The target is a DUF1273 domain-containing protein from Bacillota.

Target sequence: MDIFRVSFIGHRVVYEYRQVEEELDEVIELLHRKYGFIDFNVGRNGEFDELATQAVRRFRREWEEWCELTLVEPYPVANLDIIEKSYDSVIIPTDRKCHYKAAIGERNKWLAENCDMMVVYIKRDYGGAYKCYKYAQELGVPIMNIADNIKNNYEK

Starting minibinder sequence: MSDISLRALPKRVYSLLKAGKSLDEIREAMIAFVEANSSPEFREENLRQVEQVLDRAAELEARR

Modelled complex:
């Protein structure tokens, strides 16, 4: 059964917090209008991941039955049984033998390989999120970078 | 007998749309799905929910 899947990837630290929240709400509404039912895939590894998760939760207040919220974790965590109650499903795509630092990179690759589109927050050309963004570009995944619509305090 | 989960209806509608089915074809498929998967006490309610989902889907498809 093929439904539209959206993966969220972004930096651990977000500086334009309110603007990112506003852009995420607009993007999610746009995607719903275009694709209808969406499976939103999120992580728990930084500020963008949390902002994306909360944006989907805001969307669900109006359209609860019109999406799924799937948590994709890099490795098993303590209290998973409690955590999974906050999501429609939880996926751990990594091997048990994977070192936990490498596991985040492998989870990120899975997110890029297993979606129809990525919504990203990429402002820097280093770090795990940036590496995943470049990987997704190599795969030809459609990408929407929230950072492109964020006004900052200086001109470049 | 089991209930149909809240998200099963729009999820299945949009899966069928992605597969290229028309909304008319999807209506027939969704009625059959409800008949096969609903307990008798929830069948009528689930059919009403199918119509609500199809109305929303028609609205979204008209605006694309």

All structures and effects on binding described here are predicted by computation, and none has been measured experimentally.

## Step 1: Position 6

Changing binder leucine 6 to arginine is predicted to stabilize the complex, and the change is kept. Leucine, in the first helix, lies against target Glu64 and Glu65, whereas arginine concentrates on Glu65 and forms a salt bridge with it. Pairing charges on this acidic loop probably outweighs the loss of binder Arg7's hydrogen bond to the Glu64 backbone.

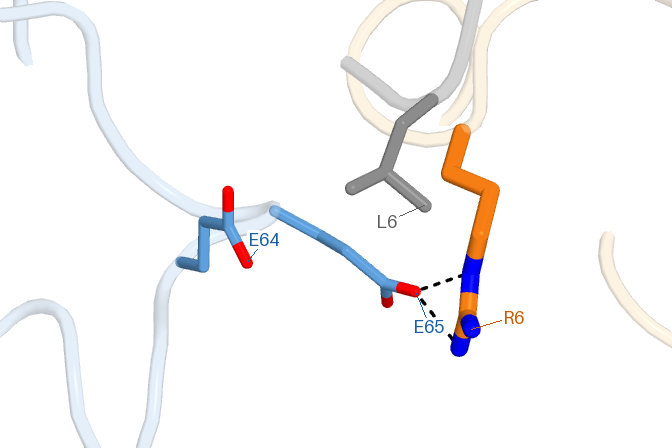
Leucine 6 to arginine, with the old side chain in gray, the new one in orange and target Glu64 and Glu65 in blue. Only one of the repeated predictions is pictured each time, with dashes for its possible hydrogen bonds; some don't hold up in repeat predictions, and the text doesn't count them.

## Step 2: Position 12

Arginine 12 to leucine, in the same helix, is predicted to destabilize the complex greatly and is discarded. Arginine only grazes target Met1, yet without it the binder cannot be placed reliably. The contacts do not explain so large an effect.

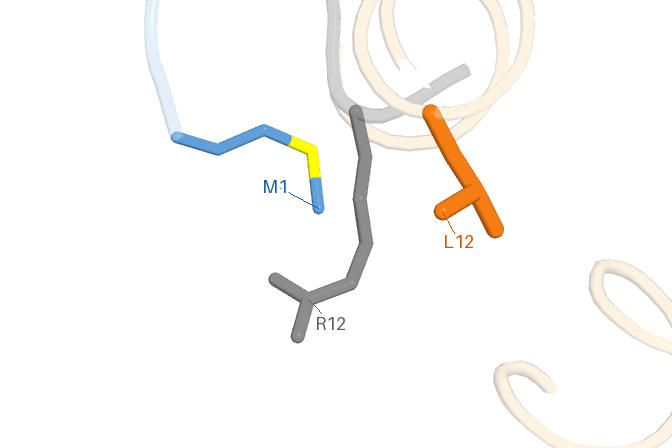
Arginine 12 to leucine, with target Met1.

## Step 3: Position 60

A large predicted destabilization follows from leucine 60 to glutamine, in the binder's third helix. Leucine rests against target Arg33, while the variant has no well-defined binding position. A polar amide may be a poor partner for the hydrocarbon portion of Arg33, and leucine stays.

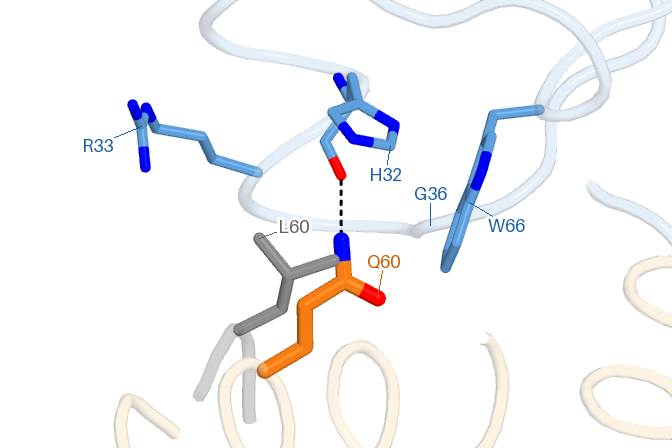
Leucine 60 to glutamine, with target His32, Arg33, Gly36 and Trp66.

## Step 4: Position 53

Valine 53 to alanine, also in the third helix, is predicted to destabilize the complex severely and is dropped. Valine touches target Trp66, and the alanine variant yields no dependable model of binding. The smaller side chain may weaken hydrophobic packing, either against that ring or within the binder.

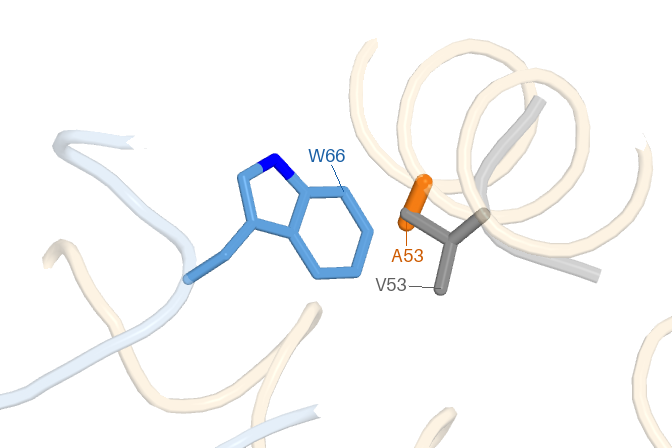
Valine 53 to alanine, with target Trp66.

## Step 5: Positions 6, 7 and 14

Together, arginine 6 to glutamine, arginine 7 to glutamate and tyrosine 14 to asparagine are predicted to destabilize the complex greatly, and none is kept. The arginines form salt bridges with target Glu65 and Asp88, respectively, and tyrosine covers target Tyr35, Gly36, Phe37 and Trp66. No convincing bound arrangement remains. Charge repulsion and lost aromatic packing are both plausible causes, but their effects cannot be separated.

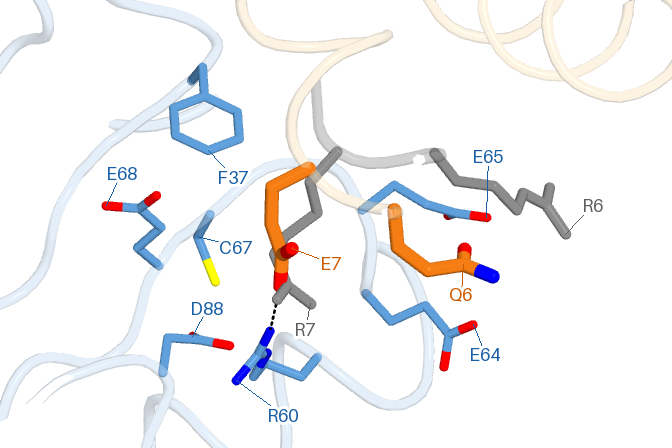
Arginine 7 to glutamate and arginine 6 to glutamine, with target residues including Phe37, Glu65 and Asp88.

## Step 6: Position 11

Lysine 11 to glutamine, in the first helix, is predicted to be strongly destabilizing and is set aside. Lysine lies along target Met1, Ile3 and Phe37 and forms a salt bridge with Glu68. Neutral glutamine cannot supply that charge pairing, which may be why the binder's placement becomes uncertain.

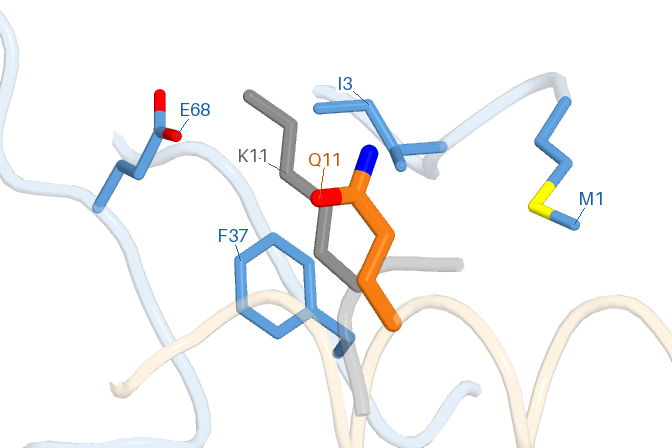
Lysine 11 to glutamine, with target Met1, Ile3, Phe37 and Glu68.

## Step 7: Position 56

Arginine 56 to tyrosine, in the third helix, is predicted to stabilize the complex and joins the best design so far. Tyrosine preserves the hydrogen bond to target His32 and the contacts with Trp63 and Trp66, and adds packing against His32. Its ring probably fits this aromatic patch better. Binder Arg63 also no longer sits near the like charge of target Arg33.

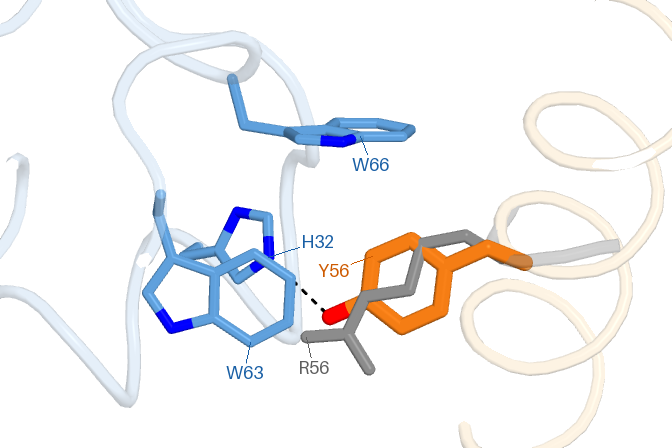
Arginine 56 to tyrosine, with target His32, Trp63 and Trp66.

## Step 8: Position 11 with Tyr56 present

In this new background, lysine 11 to glutamine is again predicted to destabilize the complex, though less severely. Glutamine still meets target Ile3 and Phe37 but loses Met1 and the Glu68 salt bridge, while binder Arg63 returns to the vicinity of target Arg33. Both results suggest that the positive charge matters, and lysine remains.

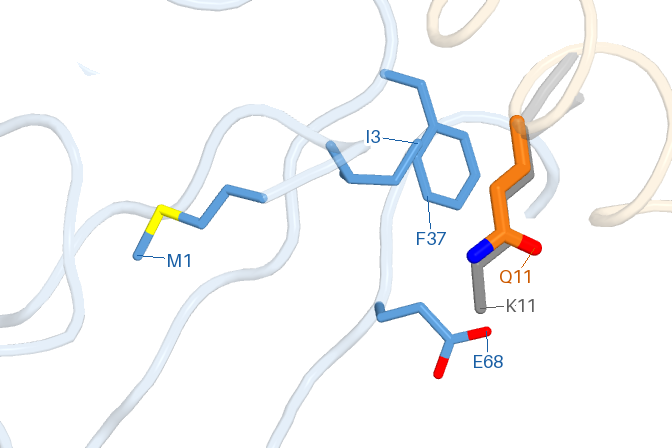
Lysine 11 to glutamine, shown with target Met1, Ile3, Phe37 and Glu68.

## Step 9: Position 14

Changing tyrosine 14 to glutamate is predicted to destabilize the complex greatly, so it is not adopted. Glutamate retains contact with target Gly36 and Phe37 but not Tyr35 or Trp66, and a carboxylate seems ill suited to this aromatic surface. Nearby, binder Lys11 loses target Met1, and binder Lys18 loses its salt bridge to target Asp2 and its contact with Ile3.

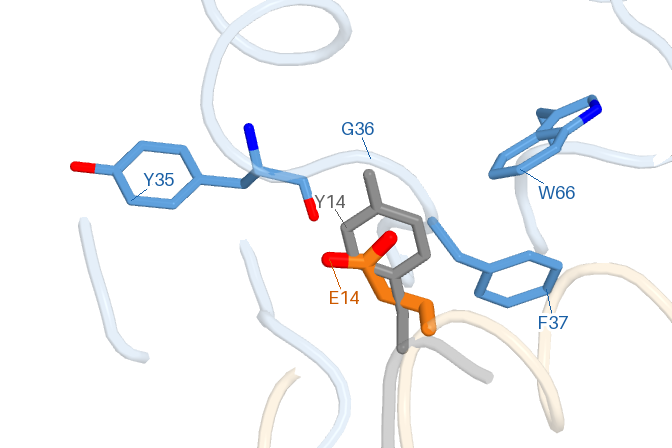
Tyrosine 14 to glutamate, with target Tyr35, Gly36, Phe37 and Trp66.

## Step 10: Position 15

Serine 15 to methionine, in the first helix, destabilizes the predicted complex and is rejected. Serine touches target Met1 and hydrogen-bonds to the Asp2 backbone, whereas methionine reaches Ile3 instead. Its bulk may disturb the fit around the target's amino terminus, since binder Lys11 loses Met1 and binder Lys18 loses its packing and salt bridge with Asp2.

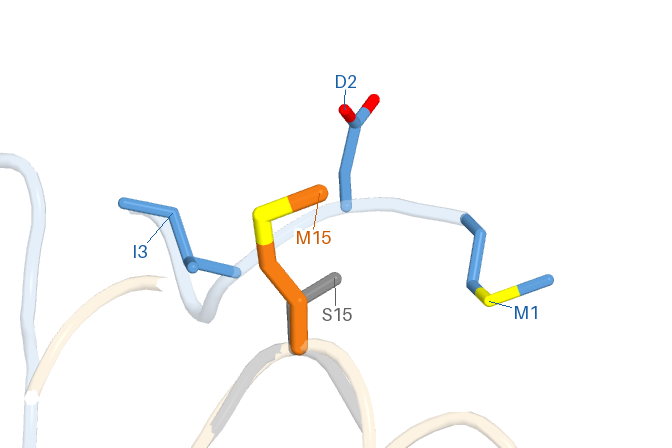
Serine 15 to methionine, with target Met1, Asp2 and Ile3.

## Step 11: Positions 7, 10 and 14

The combination of arginine 7 to lysine, proline 10 to asparagine and tyrosine 14 to phenylalanine is predicted to stabilize the complex, and all three are carried forward. Lysine keeps the salt bridge to target Asp88, gains a hydrogen bond to the Cys67 backbone and avoids arginine's closeness to target Arg60. Asparagine, like proline, contacts target Phe37 and Trp66, but also hydrogen-bonds to the Glu65 backbone. Phenylalanine covers the same residues as tyrosine, suggesting that the hydroxyl is dispensable.

These gains appear to outweigh the loss of binder Arg6's salt bridge and of binder Val53's contact with target Trp66, although no single change can take the credit.

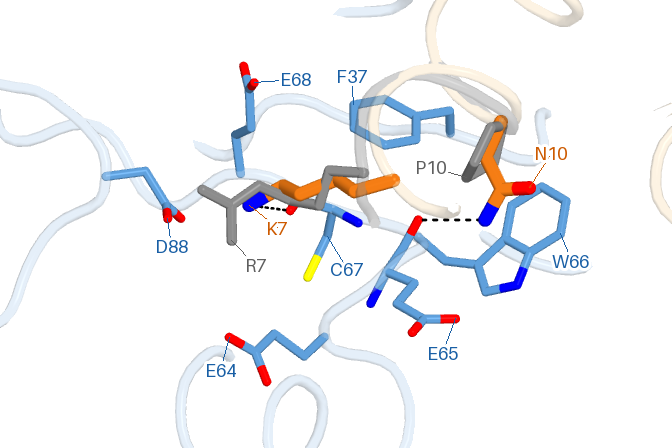
Arginine 7 to lysine and proline 10 to asparagine, with target residues including Phe37, Glu65, Cys67 and Asp88.

## Step 12: Position 60

Leucine 60 to phenylalanine leaves predicted stability essentially unchanged, so leucine is retained. The ring extends beyond target Arg33 to Lys34, Tyr35 and Gly36, and binder Arg63 gains a hydrogen bond to the Arg33 backbone, while binder Lys18 loses packing against target Asp2. Broader contact brings no evident benefit here.

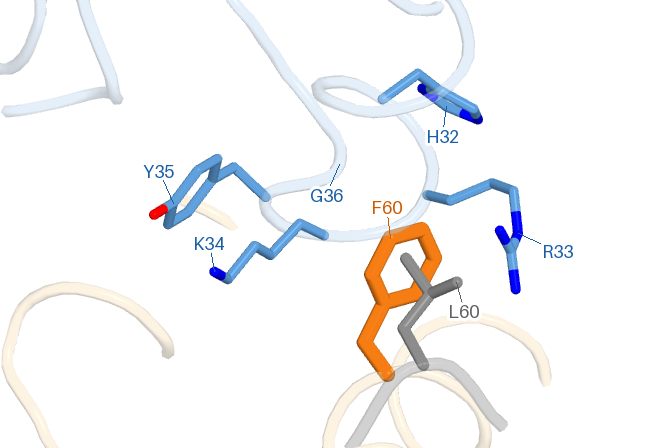
Leucine 60 to phenylalanine, with target His32 through Gly36.

## Step 13: Position 10

Asparagine 10 to serine is predicted to destabilize the complex and is not kept. Serine preserves the contacts with target Phe37 and Trp66 and the bond to the Glu65 backbone. Binder Phe14 loses target Tyr35, but binder Arg6 and Val53 regain the interactions lost in step 11. This mixed picture offers no clear explanation.

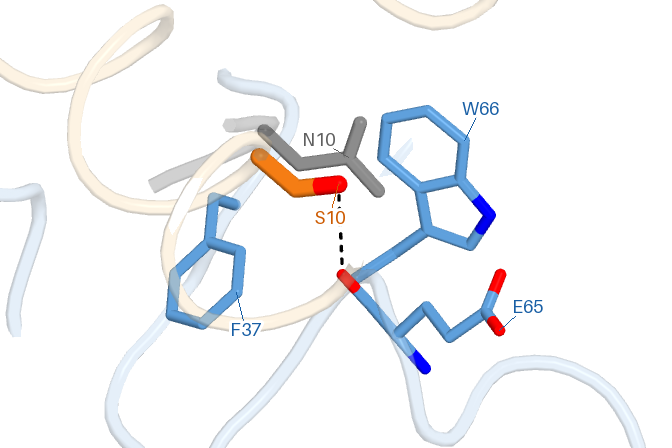
Asparagine 10 to serine, with target Phe37, Glu65 and Trp66.

## Step 14: Position 64

Arginine 64 to lysine, at the binder's carboxyl terminus, is predicted to be roughly neutral, and arginine stays. Its hydrogen bond to the backbone of target Lys34 disappears, and lysine finds no lasting partner. That bond therefore seems to contribute little.

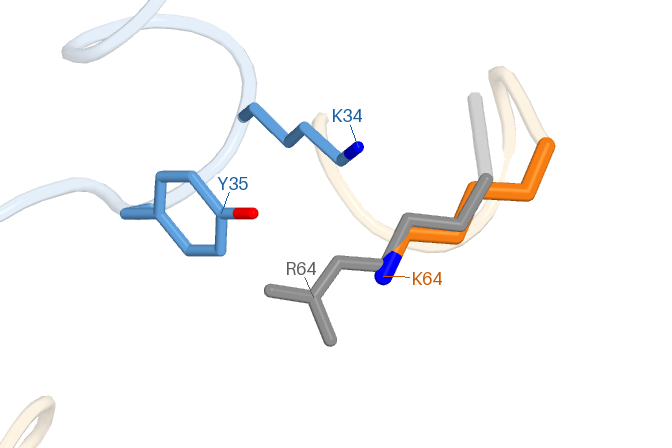
Arginine 64 to lysine, with target Lys34 and Tyr35.

## Step 15: Position 18

Lysine 18 to glutamate, in the first helix, is predicted to destabilize the complex sharply and is discarded. Lysine lies against target Asp2, Ile3 and Phe4 and forms salt bridges with Asp2 and Asp116. Glutamate only brushes Asp2, probably because the aspartates repel it. Binder Arg64 also loses its hydrogen bond to the target.

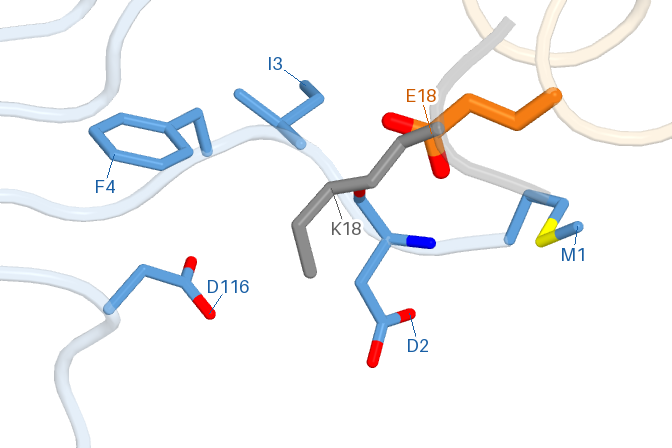
Lysine 18 to glutamate, with target Met1 through Phe4 and Asp116.

## Step 16: Positions 6, 10 and 64

Arginine 6 to phenylalanine, asparagine 10 to lysine and arginine 64 to aspartate are jointly predicted to destabilize the complex and are not adopted. Phenylalanine gives up contact with target Glu65, lysine shifts the backbone hydrogen bond from Glu65 to Glu64, and aspartate scarcely reaches target Lys34. Binder Lys7 gains a salt bridge to target Glu65 but loses its Cys67 bond and approaches target Arg60. Disruption along the acidic loop may be responsible, but no change is isolated.

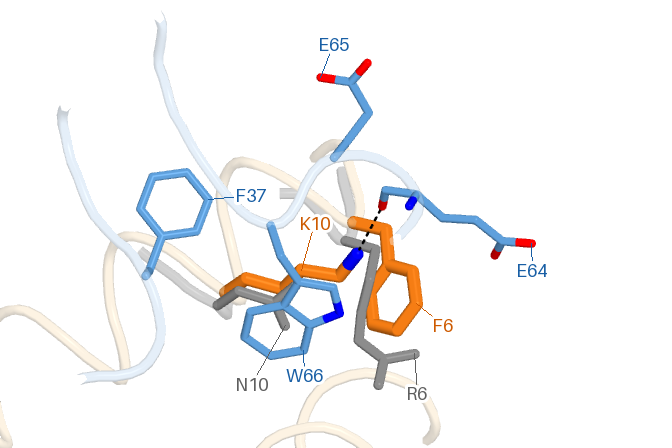
Asparagine 10 to lysine and arginine 6 to phenylalanine, with target Phe37, Glu64, Glu65 and Trp66.

## The resulting design

The best design overall comes from step 11 and carries Arg6, Lys7, Asn10, Phe14 and Tyr56. Its interface is modelled with confidence, and its complex is predicted to be far more stable than that of the starting design.

Final sequence: MSDISRKALNKRVFSLLKAGKSLDEIREAMIAFVEANSSPEFREENLRQVEQVLDYAAELEARR

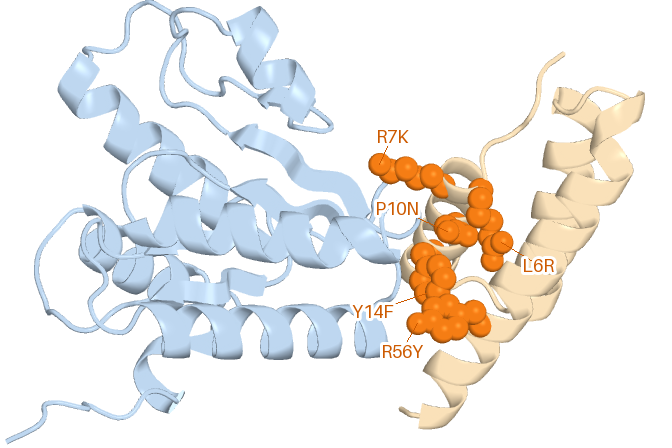
The final complex, with the target in pale blue, the binder in pale orange and side chains that differ from the start as orange spheres.

The predictions favor a first helix that presents positive charges to the target's acidic residues: binder Lys7 to Asp88, Lys11 to Glu68, and Lys18 to Asp2 and Asp116, with Arg6 beside Glu65. They also favor aromatic rings at binder position 14, against target Phe37 and Trp66, and at position 56, where tyrosine both contacts and hydrogen-bonds to target His32.

Among the binder's supporting positions, asparagine is preferred to serine at 10, serine to methionine at 15 and valine to alanine at 53. Position 60 accepts leucine or phenylalanine, and position 64 arginine or lysine. The predictions argue against neutralizing Lys11, placing acidic residues at 14 or 18, putting polar glutamine at 60, or replacing Arg12 with leucine, despite its marginal contact with the target.